Q: The target is PTS sugar transporter subunit IIA, from unclassified Candidatus Epulonipiscium.

Target sequence: MGLFNKQKGLLAPVSGQCISLRDVKDKVFSRLMLGDGIAIEPTECTVVAPADGTVEVVMNETEHTVGLKVRNDVEVLIHVGVNTSNLKGKGFKCLVKVGDKVKAGMPLIEFDKKIIEESGYKSTIIFIISDNHDQAINFKNETDIVIAGKDIVLDLECI

Starting binder: MIKFREFLKYFSPEVVAEYKKDPKSAEPFKEGAKKLREKGVSDEDIEILQRFFTDNSYEIRIR

Backbone model:
């Protein structure tokens, strides 16, 4: 494996407008209780894998969260919406199961932004590093519009 | 940093289900709250986490 084959970083898991995780109106996320990250206000309705990895976390009933182990054993969590567990899976379809291998850009969750928002919830995508496994994390495009599976939103460096 | 997997030990589906049977009892969360205090988590943040994991139920890969 040469330097040409090293992945540059973790890709945007959804297309949309990046915002600070600290601006999300849920203290669990805004106080970084589950890890640091970014939030994305989506312009499209598919969450994709931000890197090659293995599915470590899903939600059985509500289908709005996927967690992956990616390179260097780093774990990430992608959570769709704020308080959206209250929808009991309405408007979500998780396309993966625990143990699945995924490639960067593969769809993980389809969600219905219209149903979510008509039900009174925000469809904000939370993308956090839930276990950094001693990697330094550098955020990219923190205030930009990003394209799912194309734009890098964070880099990982060995410590 | 507290790993997401560690929170699920403190707020396992079994612990959450026991809490929901009698929400006035603090007993199901007692050990998890103690562990979080030992790691420096404030009582306010422990309460926020308890509410979050009561409202969200996850399946996680078991090794």
């Amino acid at each position: 494996m040469g330097l040409f084959n090293k992945q540059k970083g973790l890709l945007a898991p959804v297309s949309g407008q990046c915002i600070s995780l600290r601006d999300v109106k849920d203290k669990v996320f805004s106080r970084l209780m589950l890890g640091d990250g970014i939030a994305i206000e989506p312009t499209e309705c598919t969450v994709v894998a931000p890197a090659d990895g293995t599915v470590e976390v899903v939600m059985n009933e509500t289908e709005h969260t996927v967690g992956l182990k990616v390179r260097n054993d780093v774990e990430v969590l992608i959570h769709v919406g704020v308080n959206t567990s209250n929808l009991k899976g309405k408007g979500f379809k998780c396309l993966v199961k625990v143990g699945d291998k995924v490639k960067a850009g593969m769809p993980l969750i389809e969600f219905d932004k219209k149903i979510i928002e008509e039900s009174g919830y925000k469809s904000t995508i939370i993308f956090i590093i839930s276990d950094n496994h001693d990697q330094a994390i550098n955020f990219k495009n923190e205030t930009d519009i990003v394209i799912a599976g194309k734009d890098i939103v964070l880099d990982l460096e060995c410590i | 940093m507290i790993k997401f997997r560690e929170f699920l030990k403190y707020f396992s589906p079994e612990v959450v289900a026991e809490y929901k049977k009698d929400p006035k009892s603090a007993e199901p969360f007692k050990e998890g709250a103690k562990k979080l205090r030992e790691k420096g988590v404030s009582d306010e943040d422990i309460e926020i986490l308890q509410r979050f994991f009561t409202d969200n139920s996850y399946e996680i890969r078991i090794r």

A: All structures and binding outcomes here are computed predictions, not laboratory measurements.

Q: Is the mutant with glutamine in place of the binder's Phe4 and lysine in place of Arg5 going to bind worse?

A: Yes, far worse in the prediction. In the first helix, Phe4 rests against target Leu34, Val57 and Leu77, while Arg5 forms salt bridges with target Glu56 and Glu75. The mutant has no reliable placement. Polar glutamine seems ill-suited to that hydrophobic patch, but either substitution could be responsible.

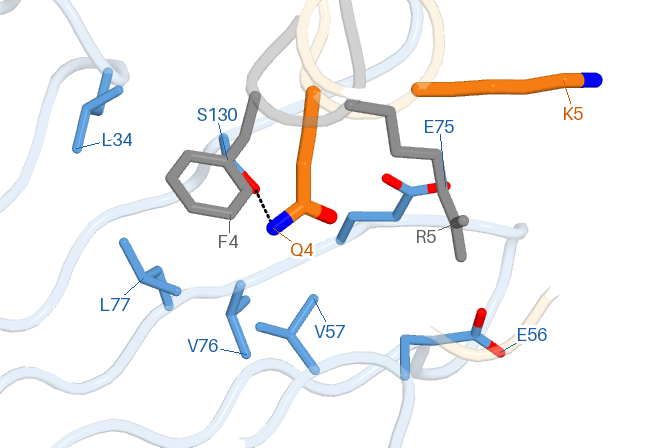
Glutamine in place of Phe4 and lysine in place of Arg5 near target Leu34, Glu56 and Glu75, with old side chains gray, new ones orange and target residues blue. In every panel, a dashed line is a polar contact in that particular model; some don't hold up in repeat predictions, and the text doesn't count them.

Q: Would alanine in place of Phe52 disrupt binding?

A: Yes, predicted binding is severely disrupted, with no dependable pose. From the fourth helix, Phe52 covers target Val28, Phe29 and Leu34; a methyl group probably cannot fill that space.

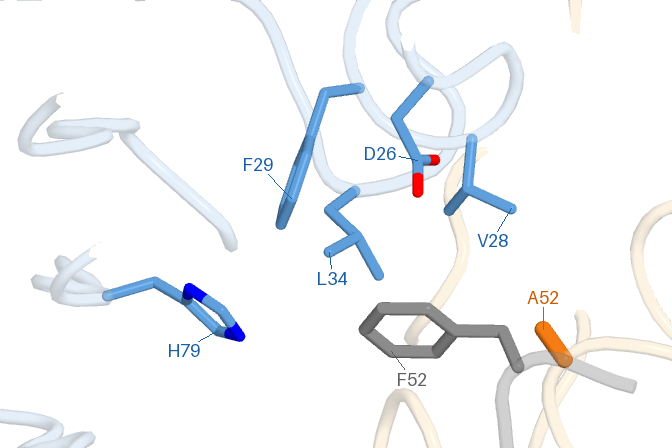
Alanine in place of Phe52, near target Val28, Phe29 and Leu34.

Q: Would a mutant with serine in place of Tyr58 beat the parent, the best design so far?

A: Probably not; it is predicted to fall short. Tyr58 lies against target Val57, Met59 and Thr65. Little serine makes no lasting contact and the binder shifts, suggesting that the ring helps seat it.

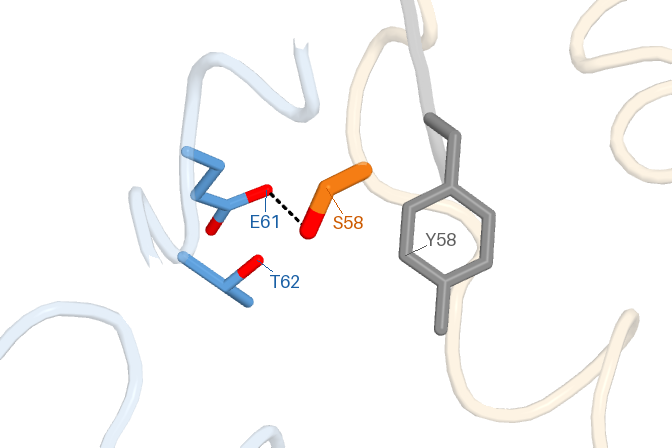
Serine in place of Tyr58, with the old binder overlaid on the new pose, near target Glu61 and Thr62.

Q: Would the mutant with tryptophan in place of Glu44 bind the target better or worse than the parent?

A: Worse, as modelled. Glu44 forms a salt bridge with target Arg31, whereas uncharged tryptophan finds no steady partner. Charge apparently matters more than bulk here.

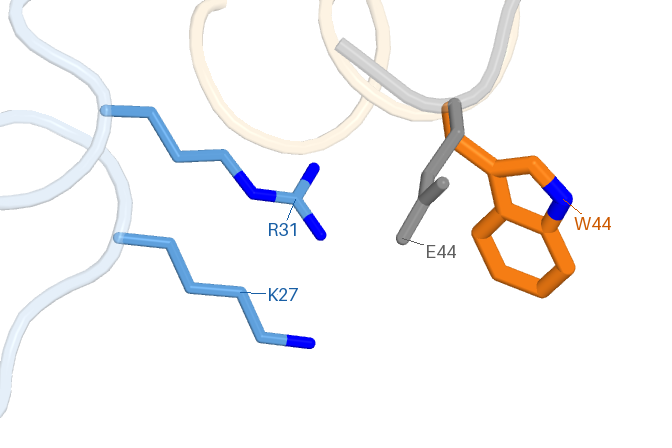
Tryptophan in place of Glu44, near target Lys27 and Arg31.

Q: How does histidine in place of both Arg5 and Ser57 change affinity?

A: It probably lowers it, and the predicted pose is uncertain. Shorter and mostly neutral, histidine may not sustain Arg5's salt bridges to target Glu56 and Glu75. Ser57 only grazes target Met59 and Asn60, but its replacement could contribute too.

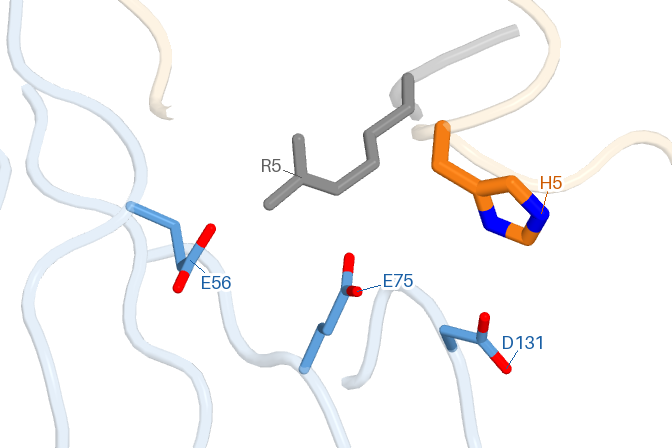
Histidine in place of Arg5, near target Glu56 and Glu75.

Q: With glycine in place of Lys3 and leucine in place of Phe52, the mutant binds about as well as the parent. True or false?

A: False; predicted binding is far worse, with no trustworthy pose. Glycine cannot make Lys3's salt bridge to target Asp131, and leucine offers target Val28, Phe29 and Leu34 less surface. Their effects cannot be separated.

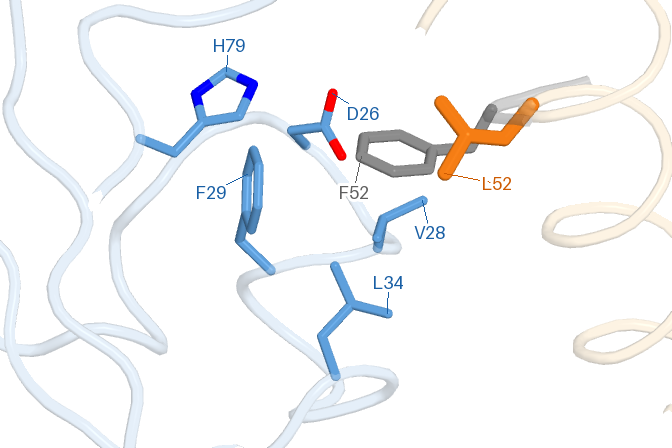
Leucine in place of Phe52, near target Val28, Phe29 and Leu34.

Q: Is the mutant with serine in place of Asn56 and phenylalanine in place of Tyr58 going to bind worse?

A: Yes, it is predicted to. Ser56 still touches target Met59. Phe58 keeps target Val57 and Met59 but loses Thr65, and binder Asp55 loses its hydrogen bond to target Ser85. The missing tyrosine hydroxyl may matter, though neither substitution is isolated.

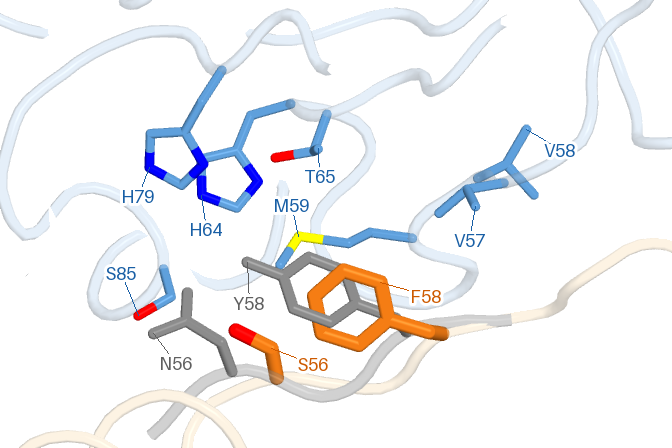
Serine in place of Asn56 and phenylalanine in place of Tyr58, near target Val57, Met59 and Thr65.

Q: Would tryptophan in place of Phe52 disrupt binding?

A: No, it enhances predicted binding, and this mutant becomes the parent. Trp52 keeps target Val28 and Leu34 and trades Phe29 for Met59, so the larger ring seems to span more of the hydrophobic surface. The binder shifts, with Tyr58 leaving target Val57 and Met59 to hydrogen-bond with target Glu61.

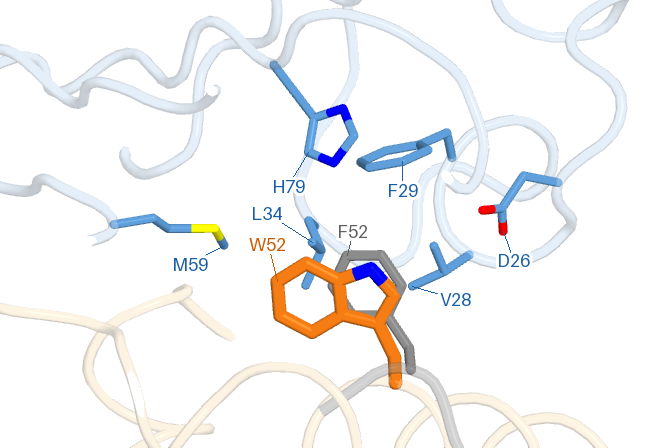
Tryptophan in place of Phe52, near target Val28, Phe29, Leu34 and Met59.

Q: Would a mutant with asparagine in place of Trp52 and methionine in place of Arg63 beat the parent?

A: Probably not; it falls far short in the prediction and lacks a reliable pose. Small, polar asparagine is an unlikely match for Trp52's hydrophobic partners, and methionine cannot keep Arg63's salt bridge to target Glu56. Both may cost something.

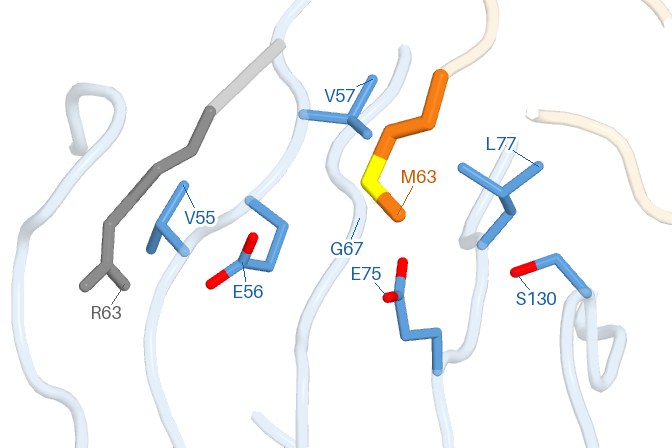
Methionine in place of Arg63, overlaid on the earlier pose, near target Glu56 and Glu75.

Q: With only glutamine in place of Phe4, would the mutant bind better or worse than the parent?

A: Far worse, as modelled, with no convincing placement. Phe4 now sits against target Val57 and Leu77, which probably need a nonpolar partner. This substitution is damaging even with Arg5 intact.

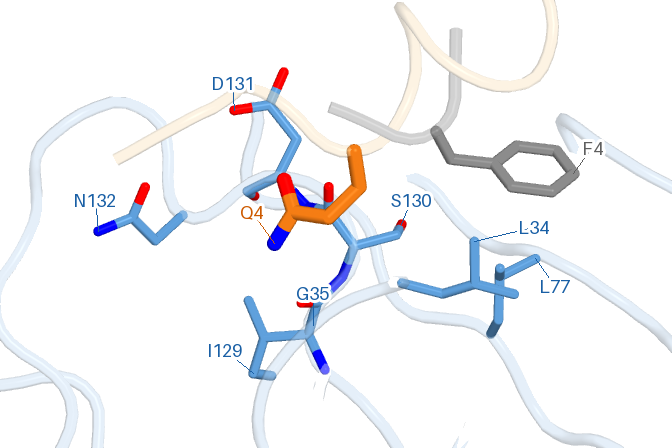
Glutamine in place of Phe4, overlaid on the earlier pose, near target Leu34, Leu77 and Ser130.

Q: How does alanine in place of Ser57 change affinity?

A: It probably raises it, by the prediction, and Ala57 is carried forward. Neither residue steadily touches the target, so contacts do not explain the gain. Alanine favors helices and might steady the binder's fourth one.

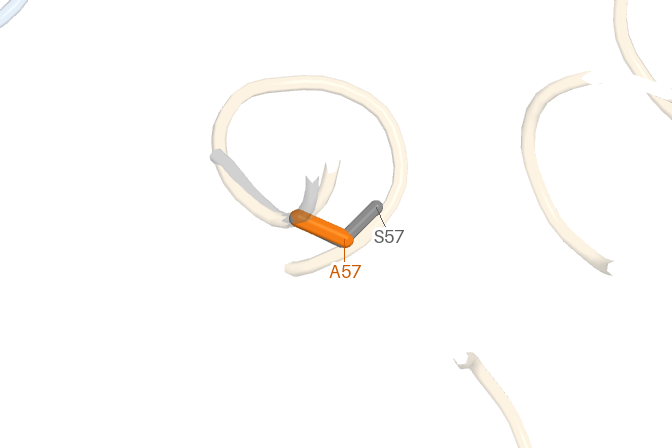
Alanine in place of Ser57, with no target residue close enough to draw.

Q: With valine in place of Trp52, the mutant binds about as well as the parent. True or false?

A: False; predicted binding is far worse and the pose uncertain. Valine is hydrophobic but presumably too short to bridge target Val28, Leu34 and Met59.

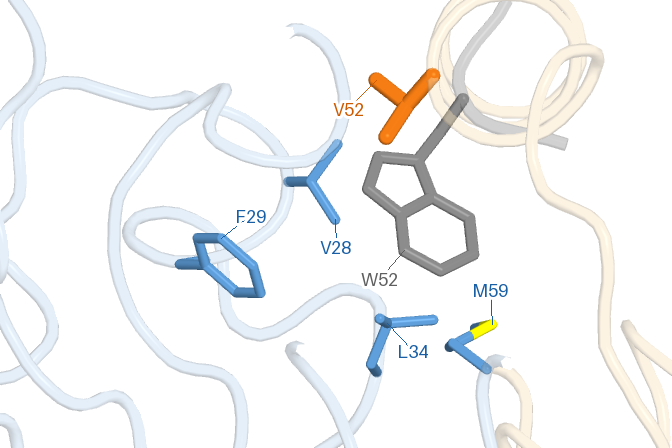
Valine in place of Trp52, near target Val28, Leu34 and Met59.

Q: Is the mutant with leucine in place of Phe53 and alanine in place of Glu59 going to bind worse?

A: Yes, far worse in the prediction, without a dependable pose. Phe53 leans on target Leu34, while Glu59 hydrogen-bonds to the target loop from Asn60 to Thr62. Leucine shrinks the first side chain and alanine removes the second's carboxylate; either could be decisive.

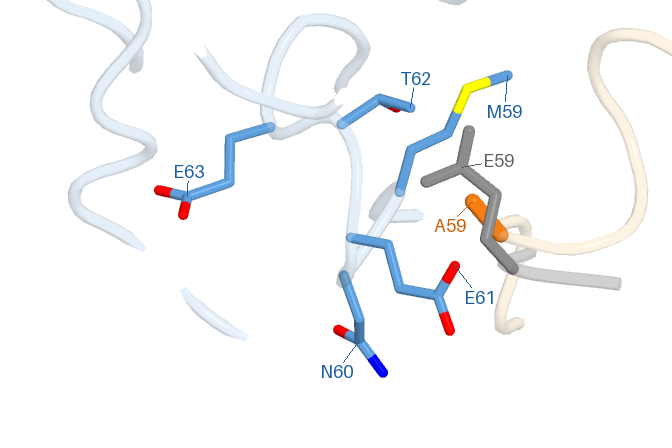
Alanine in place of Glu59, near target Asn60, Glu61 and Thr62.

Q: Would glutamate in place of Arg61 disrupt binding?

A: No, predicted binding looks undisturbed, and the parent stays. Both residues pair with target Val58 through the backbone, which may explain why this strand position tolerates reversed charge. Glutamate also touches target Val98 and hydrogen-bonds to Asn60, without evident benefit.

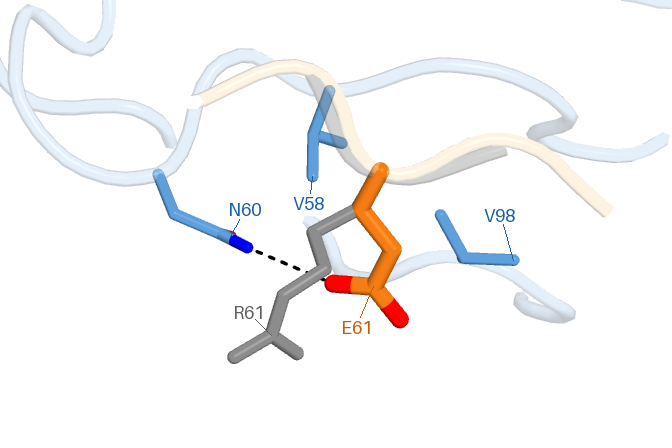
Glutamate in place of Arg61, near target Val58, Asn60 and Val98.

Q: Would a mutant with histidine in place of Phe4 and phenylalanine in place of Asp45 beat the parent?

A: Probably not; it is predicted to fall far short and cannot be placed reliably. Histidine offers target Val57 and Leu77 a more polar ring, and phenylalanine forfeits Asp45's salt bridge to target Arg31. The blame cannot be divided.

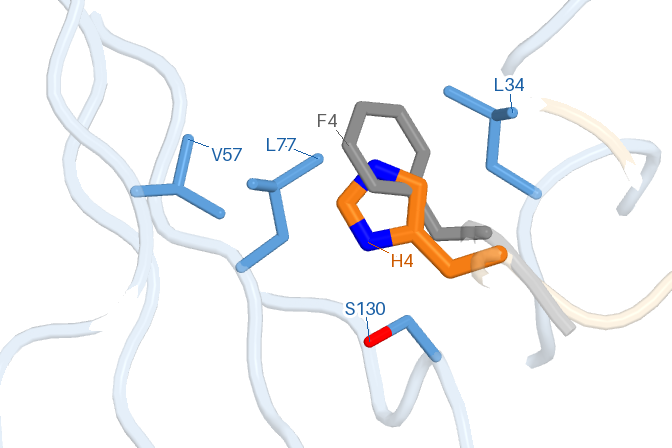
Histidine in place of Phe4, near target Val57, Leu77 and Ser130.

Q: Would the mutant with tyrosine in place of Phe7 and glutamate in place of Arg61 bind better or worse than the parent?

A: Better, as modelled, and both substitutions enter the parent. Tyr7 keeps phenylalanine's contact with target Leu34, also touches Met33, and hydrogen-bonds to that methionine's backbone. Binder Glu61 makes the same contacts as when tried alone, where the outcome was even, so tyrosine's hydroxyl likely supplies the gain.

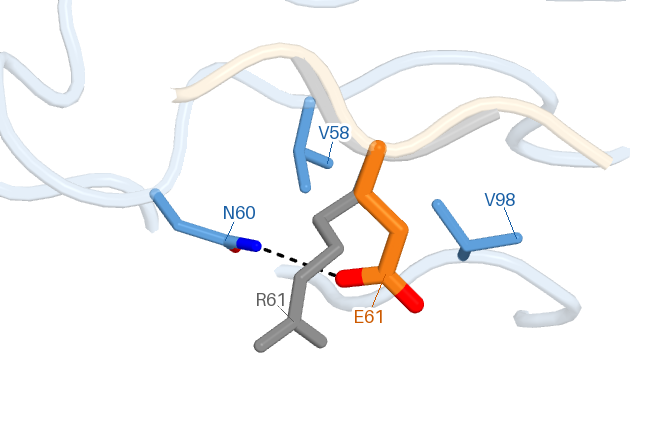
Glutamate in place of Arg61, beside target Val58, Asn60 and Val98.

Q: How does valine in place of Phe4, with leucine in place of Phe53, change affinity?

A: It lowers predicted affinity sharply. Val4 loses target Val57 and Leu77 and only brushes Ser130, while Leu53 loses target Leu34. Both seem too small, though their individual costs are unknown.

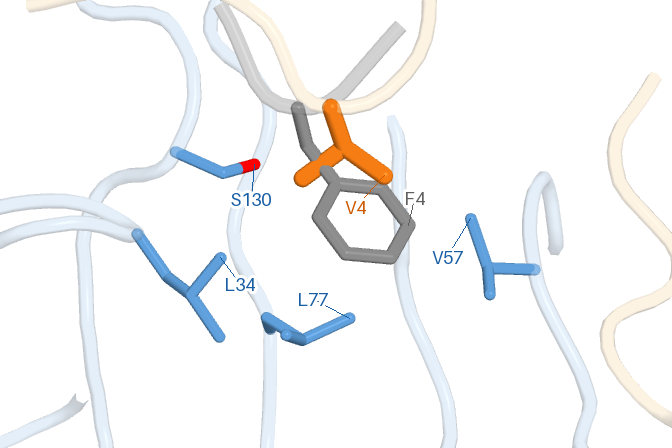
Valine in place of Phe4, near target Val57, Leu77 and Ser130.

Q: With alanine in place of Ile60, the mutant binds about as well as the parent. True or false?

A: False; predicted binding is worse. Alanine still touches target Met59, but is smaller and less suited to a strand, which may loosen the fit. Elsewhere contacts come and go, with binder Glu44 losing its salt bridge to target Lys27.

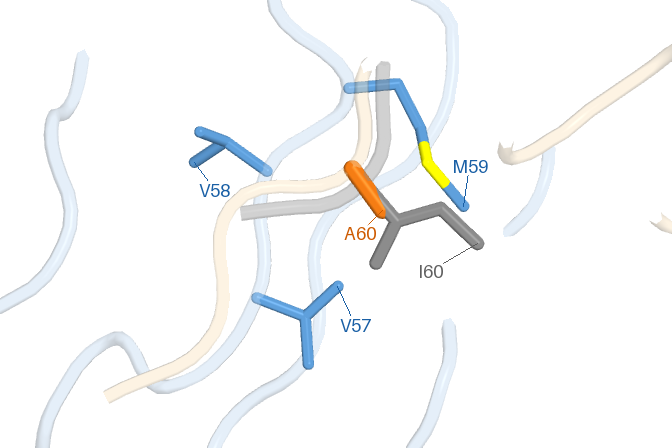
Alanine in place of Ile60, near target Val57, Val58 and Met59.

Q: Which design is best overall?

A: The one carrying Tyr7, Trp52, Ala57 and Glu61, predicted to bind far better than the start, with a confidently modelled interface.

Final binder: MIKFREYLKYFSPEVVAEYKKDPKSAEPFKEGAKKLREKGVSDEDIEILQRWFTDNAYEIEIR

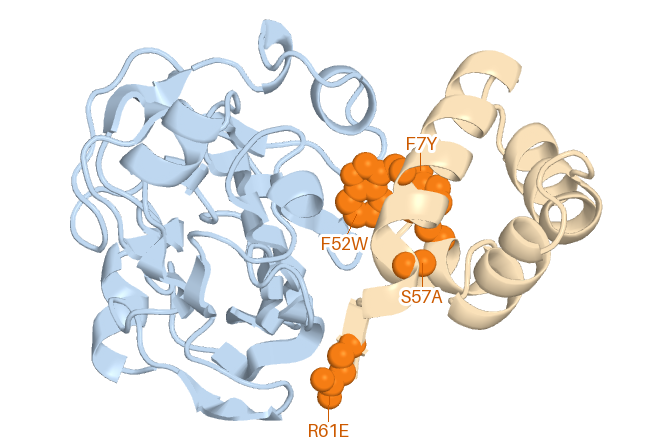
The final complex, with target pale blue, binder pale orange and side chains that differ from the start as orange spheres.

Q: What does this target want from a binder?

A: The predictions favor large aromatics on its hydrophobic surface: Phe4 against target Val57 and Leu77, Trp52 across Val28, Leu34 and Met59, and Tyr7 reaching Met33's backbone. They also favor keeping binder Tyr58 and Ile60, with alanine at 57. Position 61 pairs through its backbone and accepts either charge.

Around that core, they favor acidic Glu44 facing target Lys27 and Arg31. Binder Lys3, Arg5, Asp45, Phe53, Glu59 and Arg63 also look worth keeping, though each was changed only alongside another residue. Above all, the predictions argue against small or polar side chains at binder positions 4 and 52.